# Editing a minibinder against ribosome-binding factor A

The starting design was an 86-residue minibinder that laid its second and third helices against ribosome-binding factor A from Pseudomonadota.

Target sequence: MPQEYSRTERVADYLQQELAKLLLHSVRDPRAEFVNITAVDVSRDLRYAKVYYTKLGVEDAESAADVTRVLDRAAGFLRTEVAKGSSLRTVPKLTFKFDESVGRGRHMEDLLGKARASDARHADQDETDED

Starting binder sequence: PSSVAQLRAFKALMEALGISERLRNFLQRAEDFLEHAERQGKSEAELRAVAIFLIENFGAFARRKGEDTPEVVAVVESALATLRAQ

In binder helix 2, Arg22 formed salt bridges with target Glu9 and Asp13, while Phe33 rested on target Phe34, Val35 and Asn36. In helix 3, Phe53 covered target Asn36 and Thr54 through Leu56, Asn57 hydrogen-bonded to target Asn36 and Thr54, and Arg64 paired with target Asp99.

All structures and outcomes came from computing and comparing models, not from measurement. Each round edited the best design so far, called the parent sequence.

## Round 1: Arg22 to Ser and Phe26 to Val

This pair of helix 2 edits was predicted to be neutral for binding. Ser22 gave up the salt bridges to target Glu9 and Asp13, and Val26 lost a glancing contact with target Gln16, Asn36 and Ile37. A new salt bridge from binder Lys42 to target Glu33 may have compensated. The parent sequence was retained.

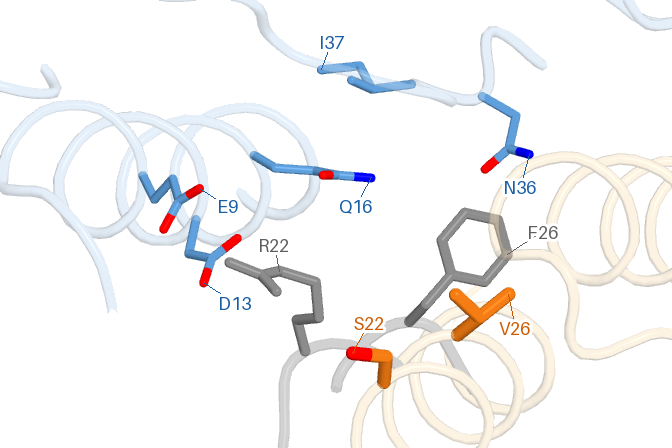
Arg22 to Ser and Phe26 to Val near target Glu9, Asp13 and Gln16, with old side chains gray, new ones orange and target residues blue. Throughout, dashed lines are the polar contacts of just the one model drawn; some don't hold up in repeat predictions, and the text doesn't count them.

## Round 2: Phe33 to Tyr and Phe53 to Tyr

With both tyrosines, the modeled interaction lost strength against the parent sequence. Tyr33 hydrogen-bonded to the target backbone at Phe34 and Val35, and Tyr53 at Phe34, Asn36 and Thr54, but binder Arg64 lost its bond to target Ser101. The new bonds may not have repaid the cost of stripping water from the hydroxyls. Neither edit was kept.

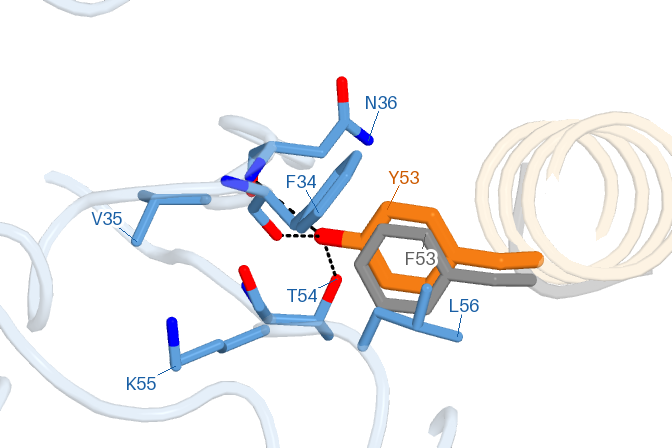
Phe53 to Tyr beside target Phe34, Asn36, Thr54 and Leu56.

## Round 3: Phe33 to Leu and Val50 to Asp

The predicted interaction benefited from these two edits. Leu33 still packed against target Phe34 and Asn36, and Asp50 in helix 3 settled onto target Leu56, which valine had only grazed. The binder shifted, bringing its Asn25 into a hydrogen bond with target Gln17. Neither edit could be credited alone, and both were carried forward.

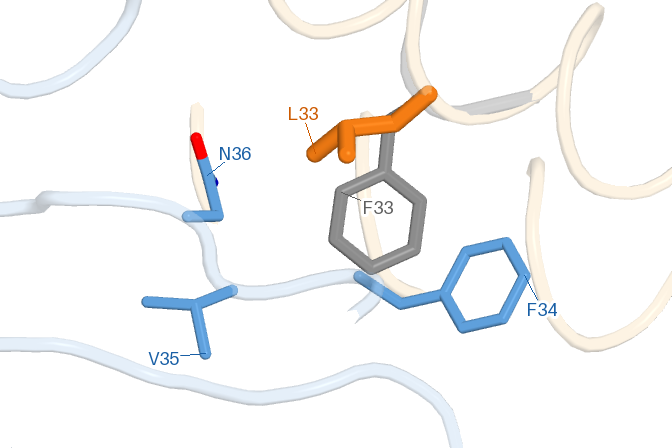
Phe33 to Leu near target Phe34, Val35 and Asn36, with the old binder superimposed on the new pose.

## Round 4: Leu54 to Tyr

In silico, the Tyr54 variant's affinity declined sharply. Leu54 in helix 3 had lain against target Leu56, whereas the variant could not be placed reliably. The larger ring probably did not fit, and leucine stayed.

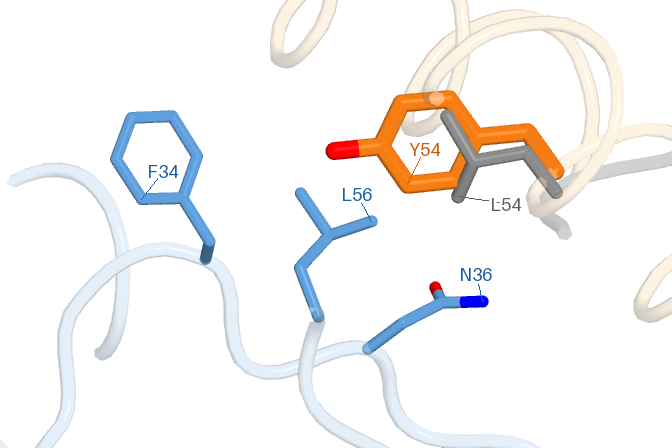
Leu54 to Tyr near target Phe34, Asn36 and Leu56.

## Round 5: Ala30 to Asn

When Ala30 to Asn was modeled, the complex was greatly stabilized. Alanine had made no lasting contact from helix 2, but the longer amide hydrogen-bonded to target Asn36, and binder Phe26 gained packing against target Thr38. Reaching a polar partner likely explained the gain, and Asn30 joined the parent sequence.

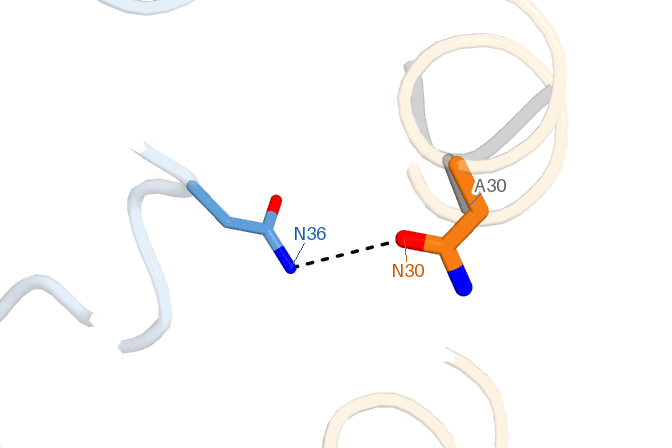
Ala30 to Asn beside target Asn36.

## Round 6: Leu33 to Val

Valine here was predicted to be strongly destabilizing. It kept target Phe34 but exchanged Asn36 for Leu56, and binder Asn57 lost its hydrogen bond to target Asn36. The shorter, beta-branched side chain may have supported this region poorly, and it was discarded.

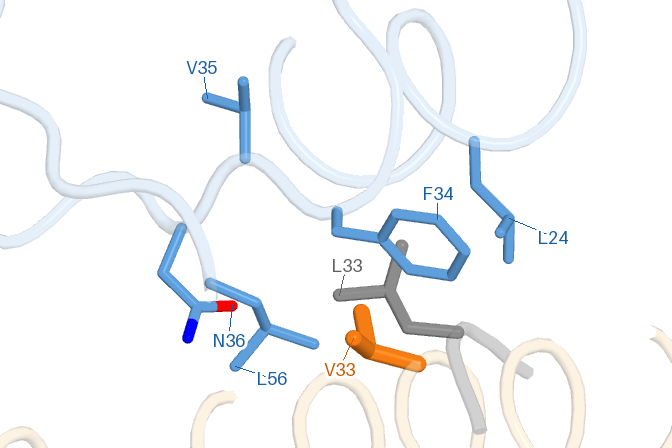
Leu33 to Val among target Phe34, Asn36 and Leu56.

## Round 7: Phe61 to Leu

The Leu61 variant's computed interaction lost much of its strength. The ring in helix 3 had rested on target Gln16, while leucine only brushed Gln16 and Thr38. Binder Asn57 again lost its bond to target Asn36, suggesting that the ring's bulk helped seat the helix. Phe61 stayed.

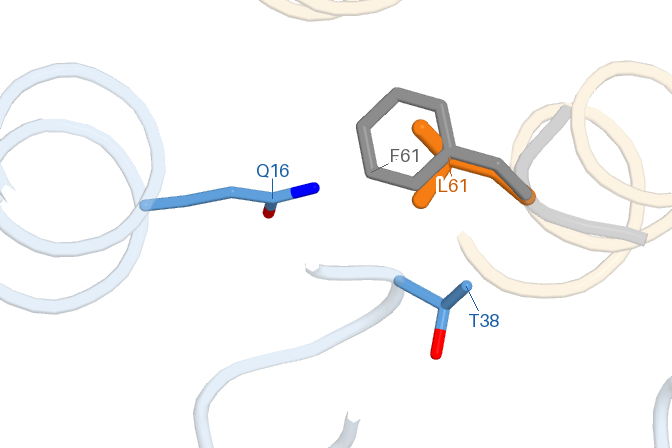
Phe61 to Leu near target Gln16 and Thr38.

## Round 8: Phe61 to Glu and Arg63 to Leu

The modeled interaction suffered badly with this pair. Glu61 scarcely reached target Gln16 and Thr38, and binder Asn57 lost its bond to target Asn36. Leu63 removed a positive charge near target Arg104 but made no stable contact. Given round 7, losing the ring was the likelier cause. Both edits were dropped.

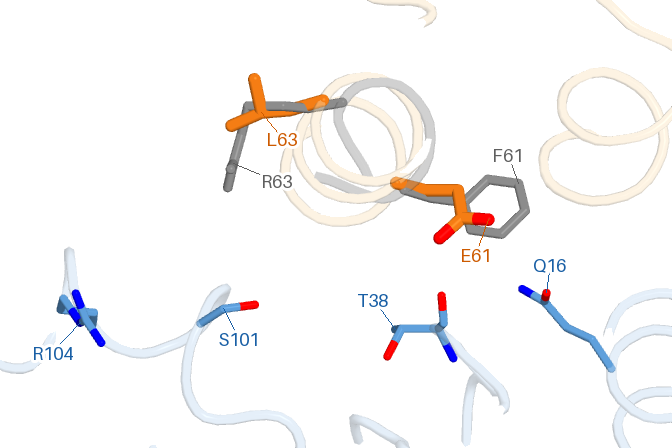
Phe61 to Glu and Arg63 to Leu near target Gln16, Thr38 and Arg104.

## Round 9: Leu33 to Asn

In silico, the Asn33 variant's affinity fell far below that of the parent sequence. Asn33 touched target Phe34 and hydrogen-bonded to target Asn36, but binder Asn57 lost its own bond there, and binder Gln40 left Phe34. The new amide may have competed with an existing partner. Leucine was retained.

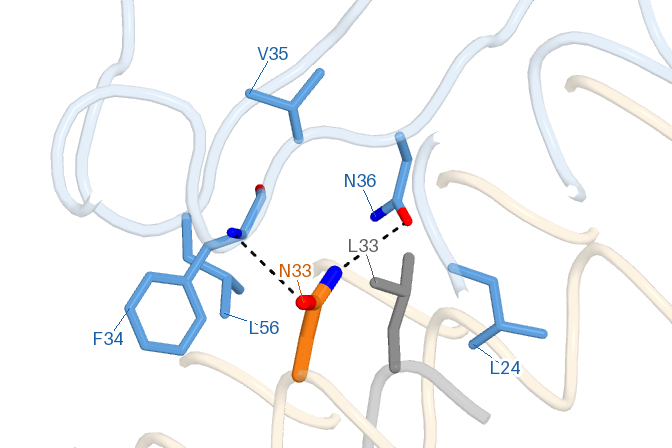
Leu33 to Asn beside target Phe34 and Asn36.

## Round 10: Arg22 to Glu

When this charge reversal was modeled, the complex was severely destabilized. Arginine had paired with target Glu9 and Asp13, and the variant found no dependable placement. Because serine had been tolerated in round 1, repulsion seemed a better explanation than lost salt bridges alone. Arg22 stayed.

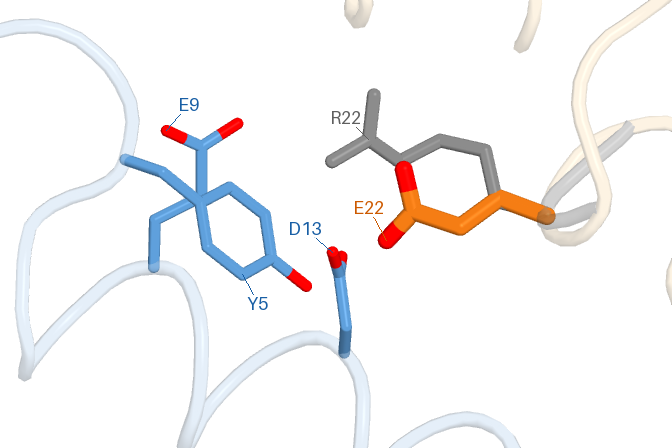
Arg22 to Glu near target Tyr5, Glu9 and Asp13, with the variant superimposed on the earlier pose.

## Round 11: Phe26 to Asn

Asparagine here was predicted to be highly destabilizing and was rejected. Phe26 had packed against target Thr38, whereas the variant's position was uncertain. Valine's earlier tolerance suggested that the site needed nonpolar character more than a ring.

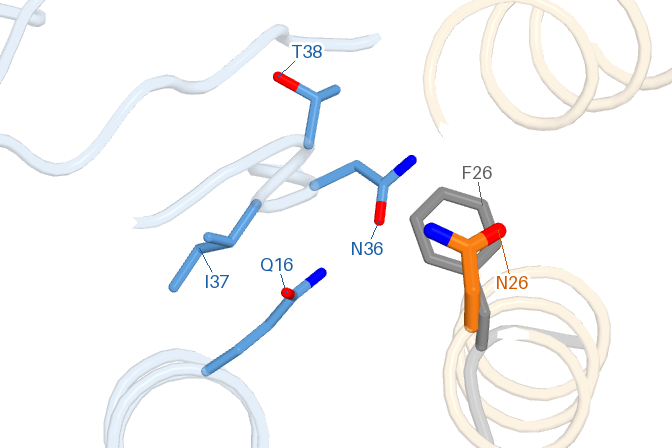
Phe26 to Asn near target Gln16, Ile37 and Thr38.

## Round 12: Phe26 to Tyr and Leu54 to Ala

With these edits, the computed interaction weakened greatly. The original residues had met target Thr38 and Leu56, respectively, and no reliable arrangement replaced theirs. A buried hydroxyl, a cavity left by alanine, or both could have been responsible. Neither edit was kept.

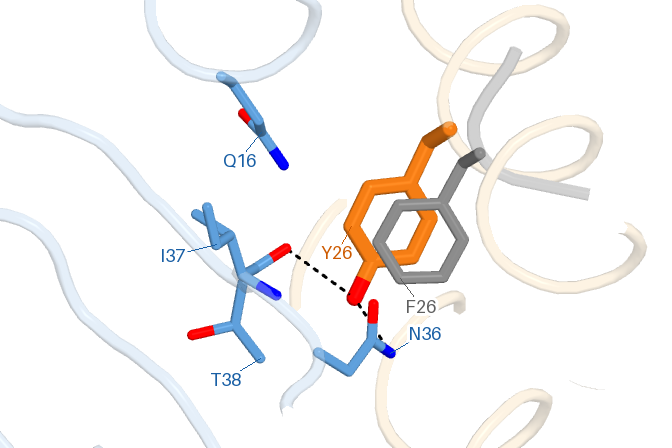
Phe26 to Tyr near target Gln16, Asn36 and Thr38.

## Round 13: Phe26 to Arg and Leu54 to Gln

The predicted interaction suffered heavily from this pair. Polar groups replaced the nonpolar side chains facing target Thr38 and Leu56, and the binder could not be positioned with confidence. Lost hydrophobic packing at either site was a plausible cause. The parent sequence stood.

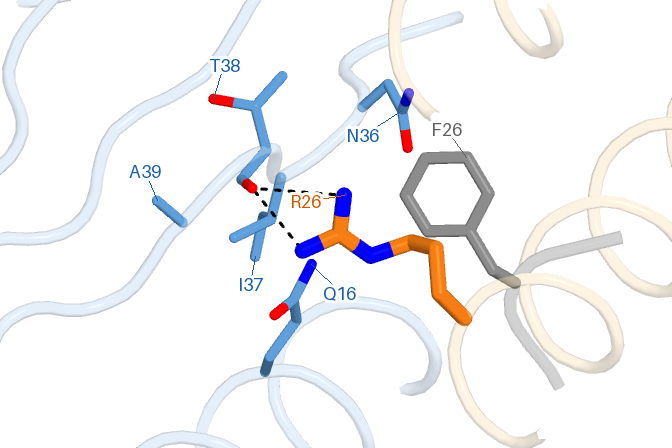
Phe26 to Arg near target Gln16, Thr38 and Ala39.

## Round 14: Phe53 to Gln

In silico, the Gln53 variant's affinity improved. Phenylalanine had lain against target Thr54 and Leu56; glutamine kept the Leu56 contact and hydrogen-bonded to the target backbone at Lys55 and Gly57. A flexible amide apparently suited the place where this strand became a loop, and the edit was carried forward.

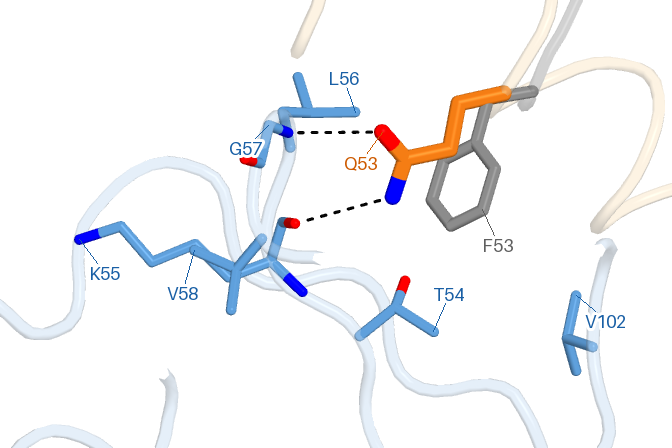
Phe53 to Gln beside target Thr54, Lys55, Leu56 and Gly57.

## Round 15: Asn57 to Trp

When Asn57 to Trp was modeled, the complex was strongly destabilized. Tryptophan spread across the target but gave up the hydrogen bonds to target Asn36 and Thr54. The binder shifted, and its Gln53 lost the bond to target Lys55. Bulk seemed a poor substitute for specific polar contacts, and Asn57 stayed.

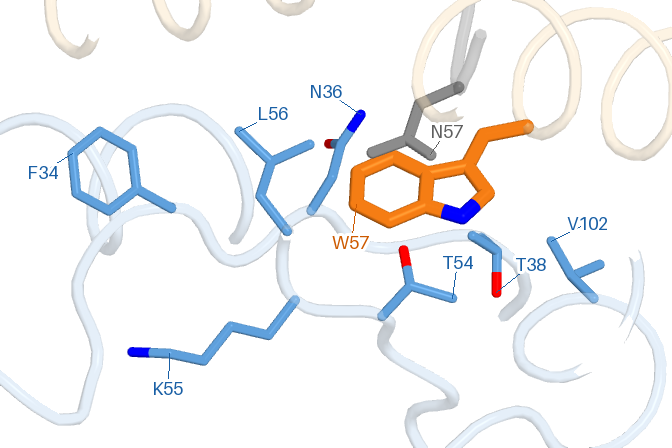
Asn57 to Trp among target Asn36, Thr54, Leu56 and Val102.

## Round 16: Ala16 to Glu

This edit was predicted to be neutral for binding. Neither residue made lasting contact with the target from helix 1, which likely explained the indifference. Alanine was retained.

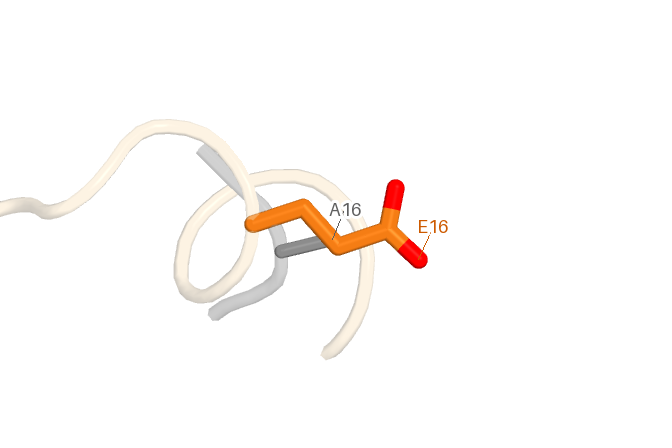
Ala16 to Glu, with no target residue close enough to draw.

## Round 17: His36 to Phe and Arg63 to Ala

This variant's modeled interaction kept about the strength of the parent sequence. Phe36 in helix 2 preserved packing against target Leu24 and Phe34 and added Glu33, while Ala63 removed a positive charge near target Arg106. The contacts did not explain the lack of gain, and neither edit was adopted.

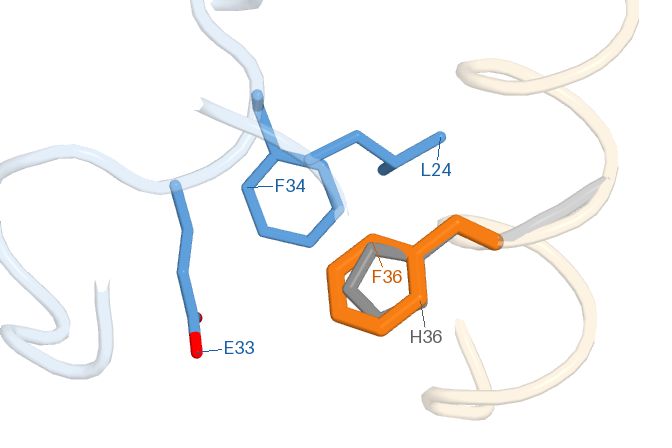
His36 to Phe near target Leu24, Glu33 and Phe34, with the old binder superimposed on the new pose.

## Round 18: Arg29 to Gln

The predicted interaction benefited from glutamine at this helix 2 position. Arginine had lain against target Ala20 and Lys21; glutamine kept Ala20 and hydrogen-bonded to target Gln16. Both the new bond and the removal of a positive charge beside Lys21 may have helped. The edit was kept.

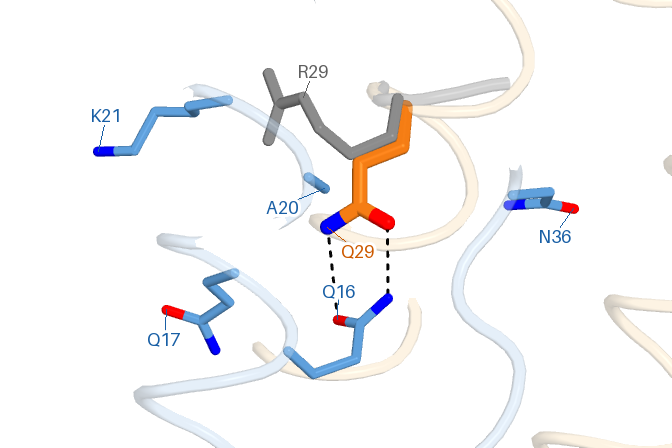
Arg29 to Gln beside target Gln16, Ala20 and Lys21.

## The final design and what the target favors

The best design combined Phe33 to Leu, Val50 to Asp, Ala30 to Asn, Phe53 to Gln and Arg29 to Gln. Its interface was modeled with confidence, and its predicted binding was far better than at the start.

Final binder sequence: PSSVAQLRAFKALMEALGISERLRNFLQQNEDLLEHAERQGKSEAELRADAIQLIENFGAFARRKGEDTPEVVAVVESALATLRAQ

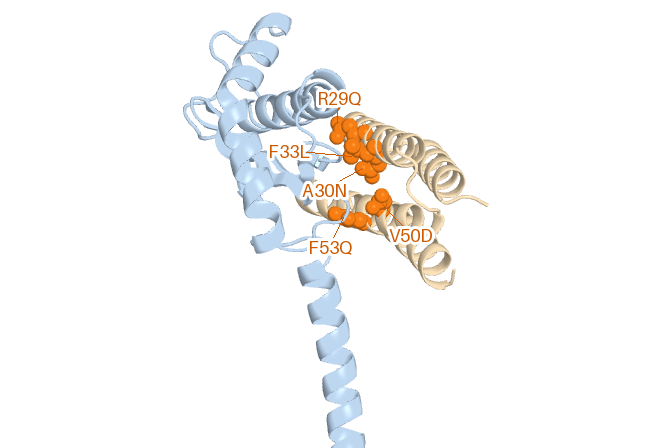
The final complex, with the target pale blue, the binder pale orange and the changed side chains as orange spheres.

The predictions favored amides facing the target's polar groups: binder Asn57 at target Asn36 and Thr54, Gln53 at the target backbone around Leu56, and Gln29 at target Gln16. Binder Asn30 brought a large predicted gain, although its bond to target Asn36 was not evident in the final model.

Around these, the predictions favored closely fitted nonpolar binder residues: Leu33 against target Phe34, Leu54 against target Leu56, Phe61 against target Gln16, and a hydrophobic side chain at position 26. Binder Arg22, Arg64 and Lys65 complemented the target's acidic residues.

The models disfavored a negative charge at binder position 22, large rings at 54 or 57, valine or asparagine at 33, asparagine at 26, and loss of the ring at 61. Above all, they favored preserving the hydrogen bond from binder Asn57 to target Asn36, whose loss repeatedly accompanied large drops in predicted binding.